The target is the copper chaperone PCu(A)C from Francisella, or possibly one domain of it.

Target sequence: MKKIILSITTILAIVSFGFSNTQNTKNQCNIESCELSITHAEVKETNSNNTAIKMHIKNSGDKTVDIIAAYSPIDRQTQLHHFVTIGNKRVMKQIKTIEIYPHNSVDLSYQELHVMLIGLKQKITKGQKIPVMLILEDGSTLSTTAIVD

Starting minibinder sequence: SLSPGEVKKLSAQLDAKVDELSKQYEEVKASGDLKAIRALRSEVNGYLRFYPKSGDDFPAIPRKWVDLFVKLDRLAAKNQ

Here is the predicted structure of the unmutated complex.
Amino acid sequence: MKKIILSITTILAIVSFGFSNTQNTKNQCNIESCELSITHAEVKETNSNNTAIKMHIKNSGDKTVDIIAAYSPIDRQTQLHHFVTIGNKRVMKQIKTIEIYPHNSVDLSYQELHVMLIGLKQKITKGQKIPVMLILEDGSTLSTTAIVD
Amino acid sequence: SLSPGEVKKLSAQLDAKVDELSKQYEEVKASGDLKAIRALRSEVNGYLRFYPKSGDDFPAIPRKWVDLFVKLDRLAAKNQ
Repeated sequence: MKKIILSITTILAIVSFGFSNTQNTKNQCNIESCELSITHAEVKETNSNNTAIKMHIKNSGDKTVDIIAAYSPIDRQTQLHHFVTIGNKRVMKQIKTIEIYPHNSVDLSYQELHVMLIGLKQKITKGQKIPVMLILEDGSTLSTTAIVD
Repeated sequence: SLSPGEVKKLSAQLDAKVDELSKQYEEVKASGDLKAIRALRSEVNGYLRFYPKSGDDFPAIPRKWVDLFVKLDRLAAKNQ
């Protein structure tokens, strides 16, 4: 009873914020995942414990969309990374978000901005289909299948 | 910025929080209450958004946070 009552109380507070958003209902879709499209999703084949995903992401909407996390079931830690140049070296650093400005596109590539799969749970082979989920700032999700190549 | 002691304390508090919310996941899974499921997912999303930035001073968000969000997202879809 106490645990259920506490959970219900927390839920009611959060639902109040959700009600304010229903006034913006449109015919098709009004969440961030509807504004993004993914093409050319590919996982780099590797014999190591880590690999990367490349993909093309287009924002067809009028607002910036922030990717705040990524997930795949085949790894132990999915991270957003980019390369920065320090002196004459390119250094890979984790970043918290990937921003995609209105009516613009981002290319995730093996040498620039990408999704990193750290700690592969299984060996991957060319042609294998890898599920990938992007988690957006508004809590919506966008899923795709990346092909190992 | 946070001292090493403050990082350790906050990190431990956040680890305890995800464990607490993981227990709440089992409750909403058992009930199947879609409003409860969505509310808990929204709360976890808030922690994903505002988790202290990874960098020199604070470790990356633990996988348990993302796993919990994904489980709630799937549970919400299942109970629609």

All structures here are computed rather than measured, and every effect on binding is a prediction drawn from how favorable the modelled interface looks.

## Round 1: A16→K + A60→S

The binder's A16, in helix 1, has no steady target contact, while its loop residue A60 grazes the target's Q77, Q79 and Q94. What happens when both become polar?

Result: The modelled interface improves, and this design becomes the current lead. S60 hydrogen-bonds to Q79, while K16 stays unengaged. A hydroxyl plausibly suits this glutamine patch, though the two edits' effects cannot be separated.

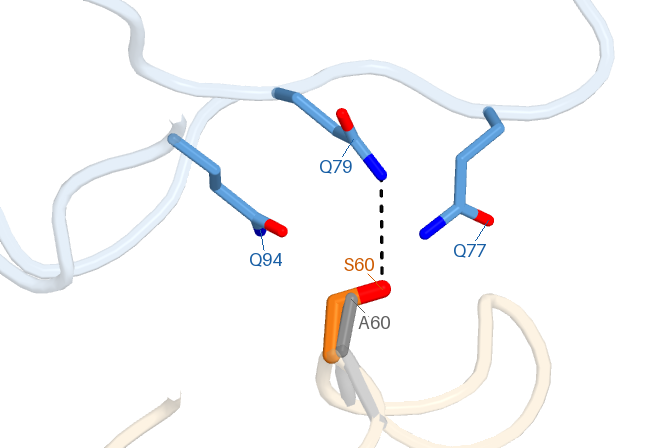
A60→S beside the target's Q77, Q79 and Q94, with the old side chain gray, the new one orange and target residues blue. The close-ups each come from a single predicted structure, whose polar contacts are dashed; the text goes by what most predictions agree on, which may be fewer bonds.

## Round 2: L14→I

L14, in the binder's helix 1, makes no lasting contact with the target. Does swapping it for its isomer matter?

Result: The edit is predicted to weaken binding greatly and is dropped. No reliable pose emerges. Contacts do not explain this, though β-branched isoleucine may disturb the binder's own helix packing.

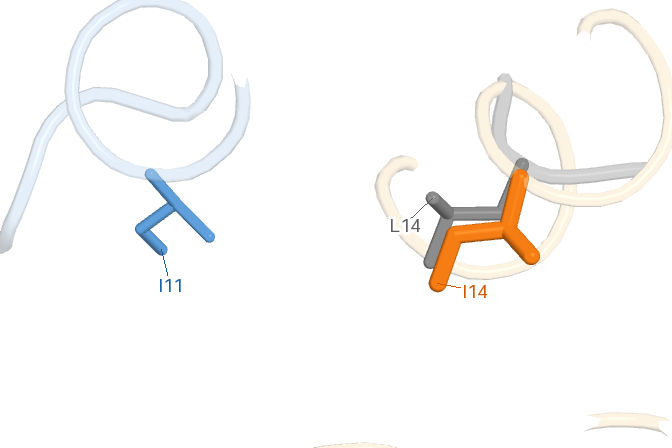
L14→I with the target's I11.

## Round 3: E43→Q

The binder's E43, in helix 2, brushes the target's V15. What does removing its charge do?

Result: Predicted binding is essentially unchanged, so E43 stays. Q43 rests against the target's F19, outside the main site, apparently adding little.

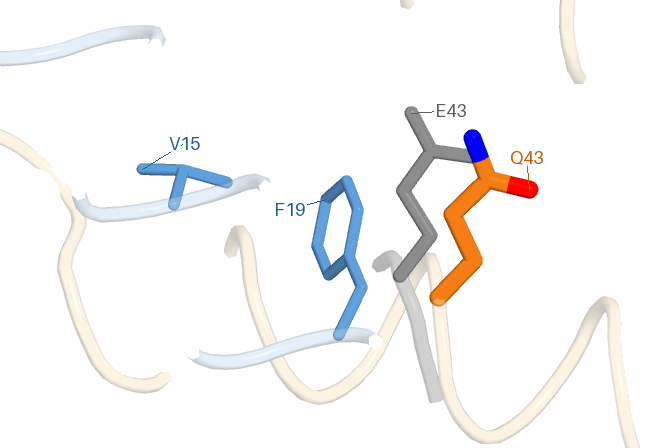
E43→Q with the target's V15 and F19.

## Round 4: A39→Q + L48→Y

In the binder's helix 2, A39 has no steady partner, and L48 packs against the target's I135. How do two larger side chains fare?

Result: The modelled interface deteriorates sharply, and both edits are discarded. Without a trustworthy pose, neither a cause nor a responsible edit can be identified.

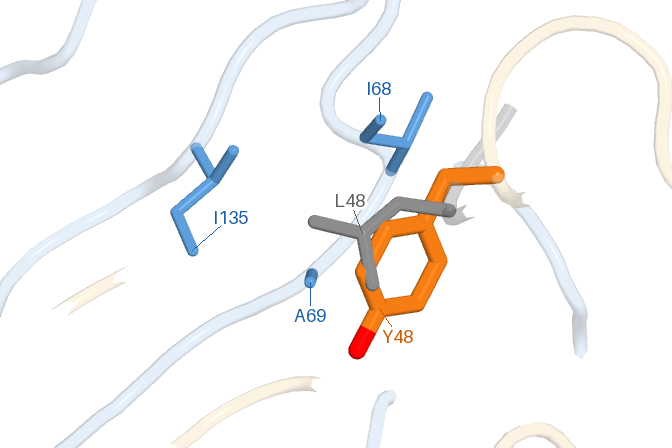
L48→Y, overlaid on the earlier pose, with the target's I68, A69 and I135.

## Round 5: D73→N

D73, in the binder's helix 3, lightly touches the target's M133 and T141. Is an amide interchangeable with the acid here?

Result: The edit is predicted to be strongly deleterious, so D73 remains. The binder no longer docks with confidence, which the faint original contacts do not explain.

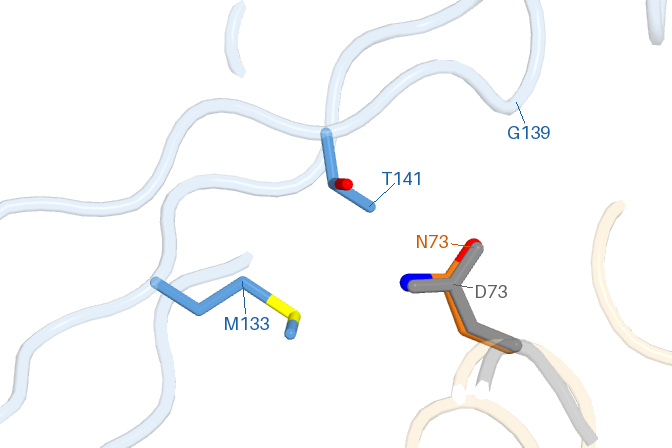
D73→N, overlaid on the earlier pose, with the target's M133, G139 and T141.

## Round 6: N45→H + R74→H

The binder's N45, in helix 2, sits against the target's G139, and R74, in helix 3, skims the target's Y71. What does histidine do at both positions?

Result: The pair is predicted to strengthen binding and joins the current lead. H45 hydrogen-bonds to the backbone of the target's L136, E137 and G139 and packs along E137, D138 and G139, while H74 only grazes M133. The binder's R41 gains a hydrogen bond to the G139 backbone, and its R63 loses a backbone bond to the target's Q77. An imidazole offers both a flat face and polar nitrogens to the target's L136–G139 stretch, making H45 the likelier contributor, although it is not tested alone.

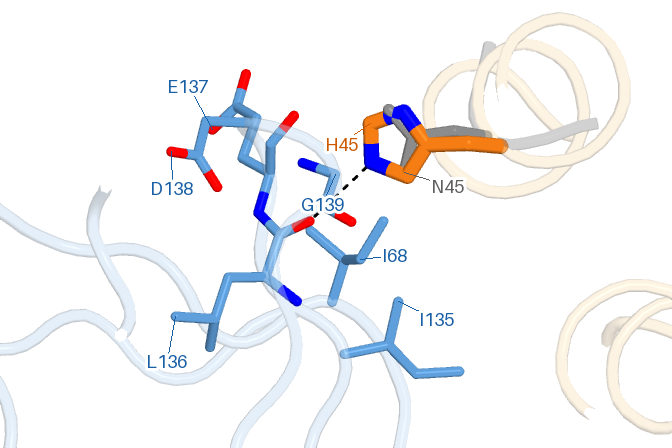
N45→H with the target's I68 and I135 through G139.

## Round 7: I61→H

The binder's loop residue I61 makes a backbone hydrogen bond to the target's Q77. Does the side chain matter when the backbone makes the contact?

Result: The modelled interface deteriorates, and I61 is retained. H61 only brushes the target's I68 and Q77. The pose shifts, separating the binder's R41 from G139 and L48 from I135. Isoleucine may help position the loop and the helix before it.

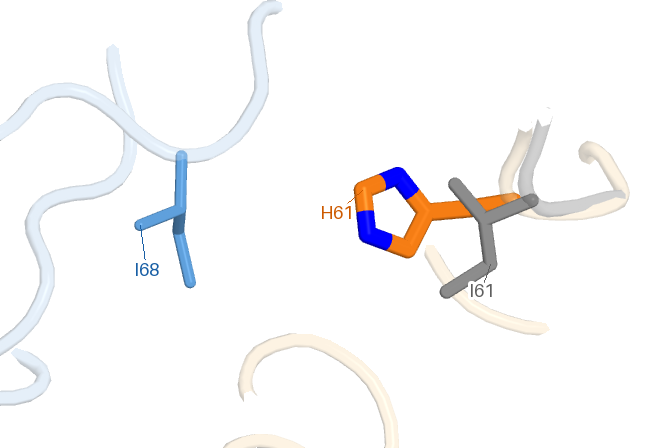
I61→H, with the old binder overlaid on the new pose, near the target's I68.

## Round 8: D57→G

D57, in the same binder loop, has no steady target contact. What follows from removing its side chain?

Result: Binding is predicted to weaken, so the edit is set aside. G57 finds no partner either. The binder's D73 gains a hydrogen bond to the target's T141, but I61 loses its bond to Q77. Glycine may make the loop too flexible.

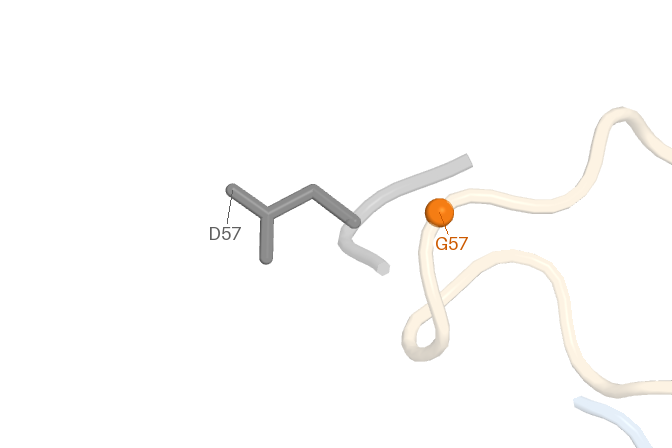
D57→G, with no target residue close enough to draw.

## Round 9: L48→V + S60→T

In the current lead, L48 packs against the target's I135, and S60 now only grazes Q79 and Q94. How does β-branching at both positions play out?

Result: The pair is predicted to be neutral and is not adopted. V48 lightly touches the target's I68 and A69, T60 hydrogen-bonds to Q94, and the binder's R49 settles against I68. These gains may offset the lost I135 packing.

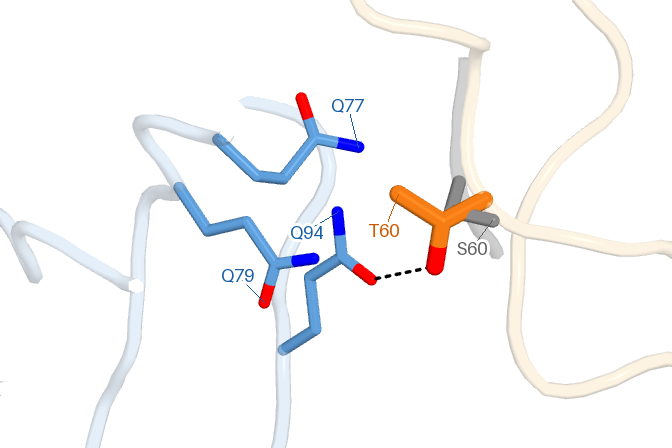
S60→T with the target's Q77, Q79 and Q94.

## Round 10: P52→H

P52, late in the binder's helix 2, has no steady contact with the target. What happens when histidine replaces it?

Result: The edit is predicted to be beneficial and enters the current lead. H52 packs against the target's I68, K96 and T97 and hydrogen-bonds to T97. The pose shifts, and the target's K96 gains hydrogen bonds with the binder's S54 and the backbones of G55 and F58. Histidine probably suits this partly greasy, partly polar patch, and removing proline may let the nearby backbone settle around K96.

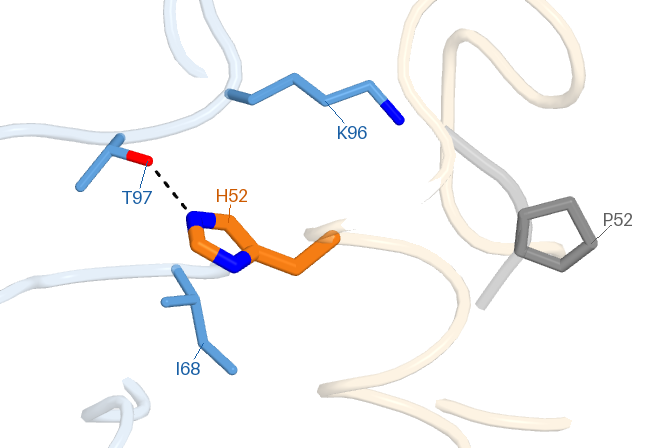
P52→H with the target's I68, K96 and T97.

## Round 11: L48→E

The binder's L48 still leans on the target's I135. How is a charge received beside this hydrophobic residue?

Result: The modelled interface is about as good as before, and L48 stays. E48 just reaches I135. In a shifted pose, the binder's H45, I61 and D73 lose contacts with D138, Q77 and T141, respectively, while helix 1 meets the target's N-terminal L6 and I11. Leucine's packing appears dispensable, or those new contacts compensate.

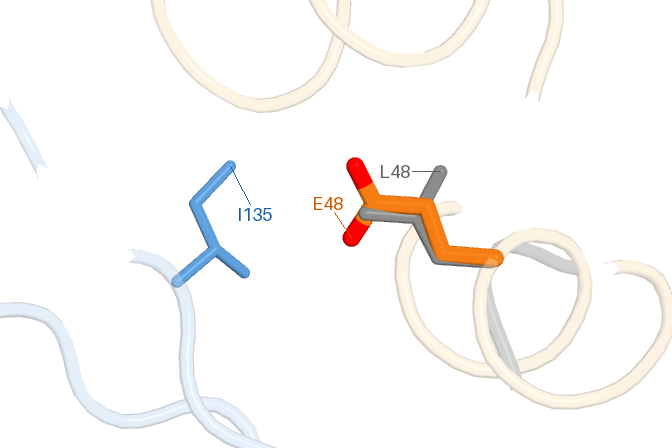
L48→E with the target's I135.

## Round 12: D67→T

D67, in the binder's helix 3, lies at the edge of the target's Y71. Does an uncharged threonine change anything?

Result: Predicted binding holds steady, and the edit is not kept. T67 touches Y71 just as lightly, and the binder's R63 adds a hydrogen bond to the target's R76 backbone. Position 67 seems peripheral.

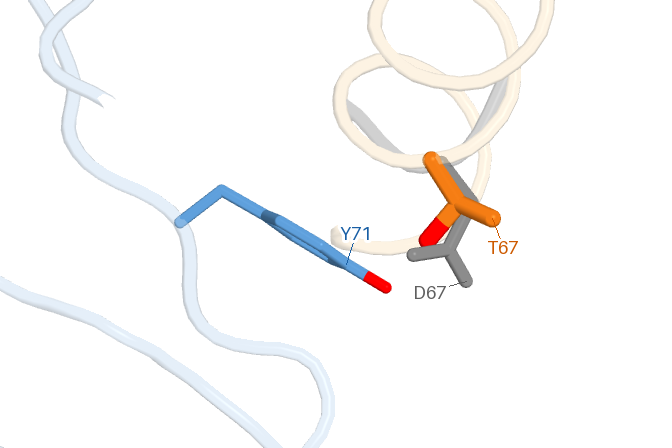
D67→T with the target's Y71.

## Round 13: R41→Y + D73→R

The binder's R41 hydrogen-bonds to the target's G139 backbone, and D73 both bonds to and packs against T141. What do a ring and a reversed charge bring?

Result: Together they are predicted to be neutral, leaving the current lead in place. Y41 keeps the G139 bond and adds packing there. R73 keeps the T141 contacts, packs against the target's M133 and I31, and bonds to the I31 backbone. The pose shifts, and the binder reaches the target's I8 and L12 while H45 comes off D138. Extra contacts need not improve the prediction.

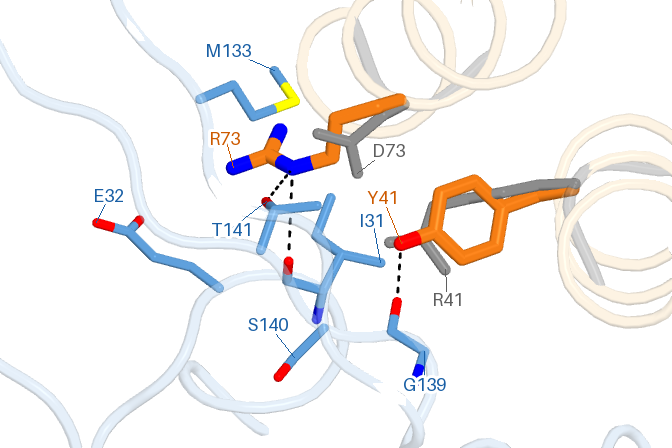
R41→Y + D73→R with the target's I31, M133, G139 and T141.

## Round 14: P59→Q + D73→S

The binder's loop residue P59 skims the target's Q94 and K96, while D73 engages T141. How do glutamine and serine compare?

Result: The modelled interface neither improves nor deteriorates, so neither edit is carried forward. Q59 skims the same residues, and S73 hardly reaches T141. In the shifted pose, the binder's F69 packs against the target's G139, but H45 loses its L136 bond and E137 packing, and L48 its I135 packing. These contacts apparently have some slack.

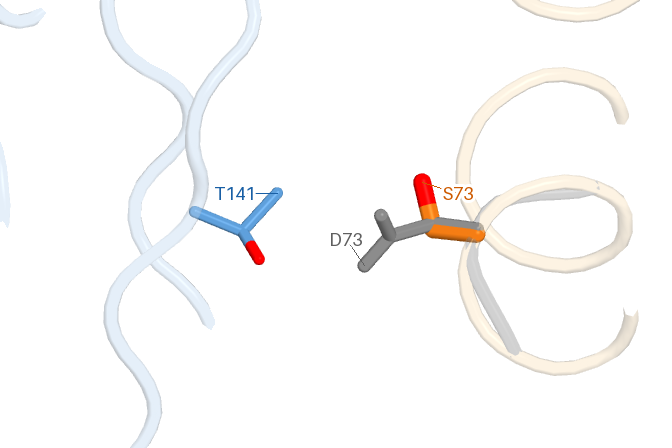
D73→S with the target's T141.

## Round 15: L48→F

The binder's L48 packs against the target's I135. What does an aromatic ring make of that spot?

Result: No real change in binding is predicted, and leucine is retained. With a shift in pose, F48 covers both I135 and the target's A69. Since a ring fits here, bulk alone seems a poor explanation for round 4.

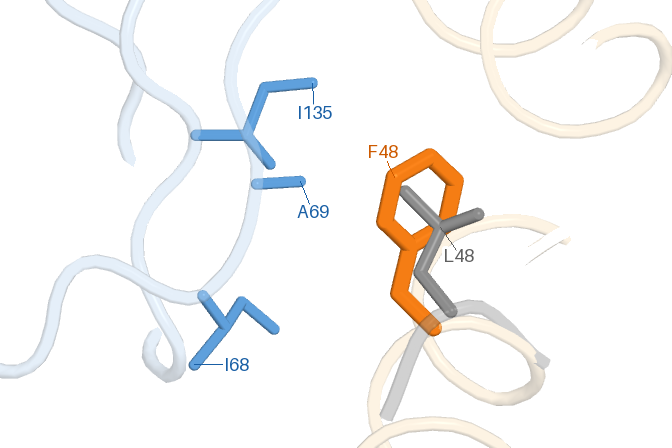
L48→F with the target's I68, A69 and I135.

## Round 16: D73→S

The binder's D73 hydrogen-bonds to the target's T141. What does serine do with P59 left in place?

Result: This edit is predicted to be neutral and is left out. S73 grazes T141, the pose shifts, and H45 again loses its L136 bond and E137 packing, while the binder picks up the target's I4, I8 and I11. The acid seems unnecessary in this design, so round 5 remains unexplained.

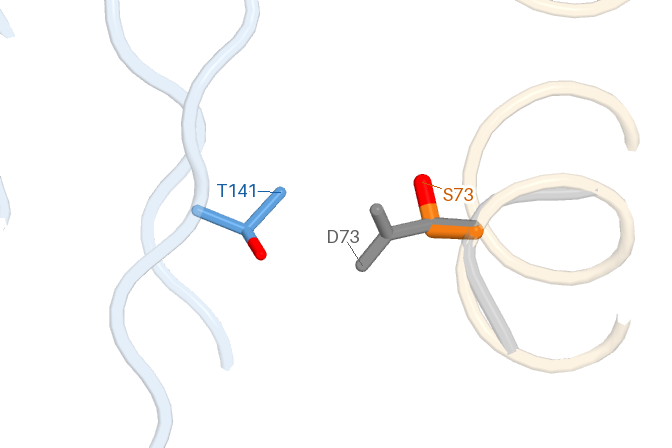
D73→S with the target's T141.

## Round 17: R41→K

The binder's R41 hydrogen-bonds to the target's G139 backbone. Can lysine stand in for it?

Result: The modelled interface stays level, and R41 remains. K41 only brushes G139, and the binder's H45 stops packing against the target's E137 as the pose shifts. Arginine's bond probably contributes little.

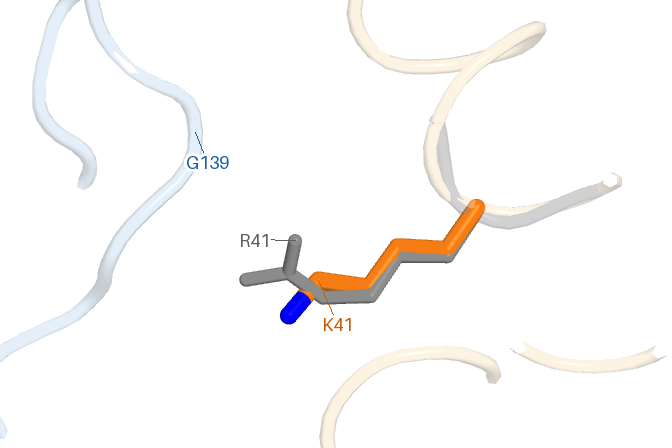
R41→K with the target's G139.

## Round 18: S60→V

The binder's S60 lies loosely against the target's Q77, Q79 and Q94. Does its hydroxyl matter?

Result: Valine is predicted to be neutral and is not adopted. The pose shifts, but V60 makes the same light contacts. Whatever serine offers in round 1, its hydroxyl appears dispensable by now.

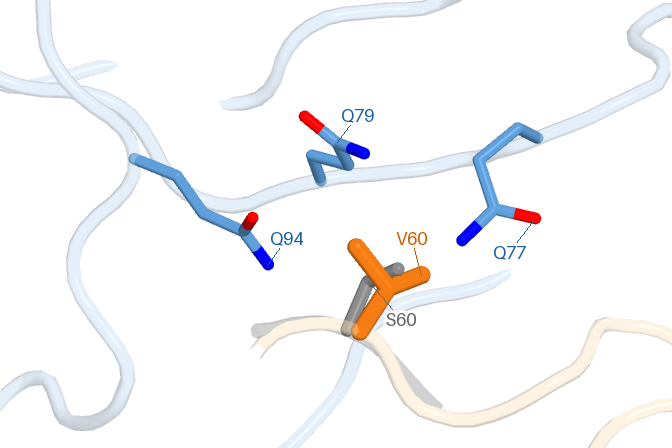
S60→V with the target's Q77, Q79 and Q94.

## What this target wants

The best design is the lead from round 10, carrying A16→K + N45→H + P52→H + A60→S + R74→H. Its interface is confidently modelled, and it is predicted to bind far better than the start.

Final sequence: SLSPGEVKKLSAQLDKKVDELSKQYEEVKASGDLKAIRALRSEVHGYLRFYHKSGDDFPSIPRKWVDLFVKLDHLAAKNQ

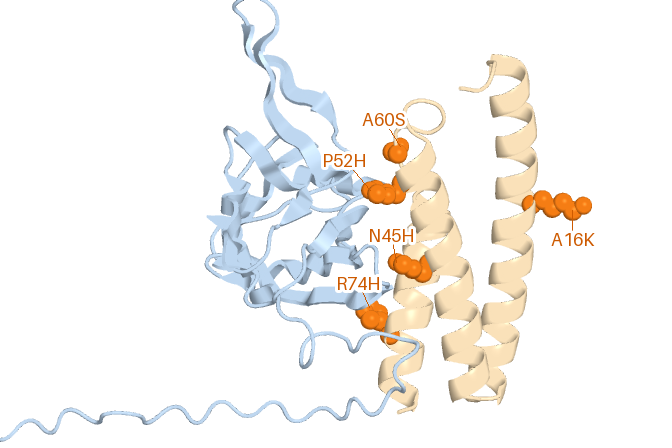
The final complex, with the target pale blue, the binder pale orange and the changed side chains as orange spheres.

The predictions favor side chains that can both pack and hydrogen-bond at binder positions 45 and 52. H45 lies along the target's L136–G139 stretch, and H52, the only gain traced to a single edit, covers I68, K96 and T97. The binder's Y51, S54, G55 and F58 surround the target's K96 with hydrogen bonds, mostly from the backbone.

Other anchors persist from the start, though no edit tests them. The binder's R49 forms a salt bridge with the target's E137. The binder's R63 pairs with the target's D75, packs against Y71 and R76, and bonds to T78 and the S72 and D75 backbones, despite the nearby positive K121. Hydrophobic V66, F69 and V70 in the binder's helix 3 cover the target's Y71, M133, I135 and T141.

Binder positions 41, 43, 48, 59, 60, 67 and 73 tolerate some substitutions without predicted gain. The predictions disfavor D57→G and I61→H in the loop and, more strongly, L14→I, D73→N and A39→Q + L48→Y. They favor keeping L14, D57 and I61, which may support the binder's shape even though their side chains make no steady contact with the target.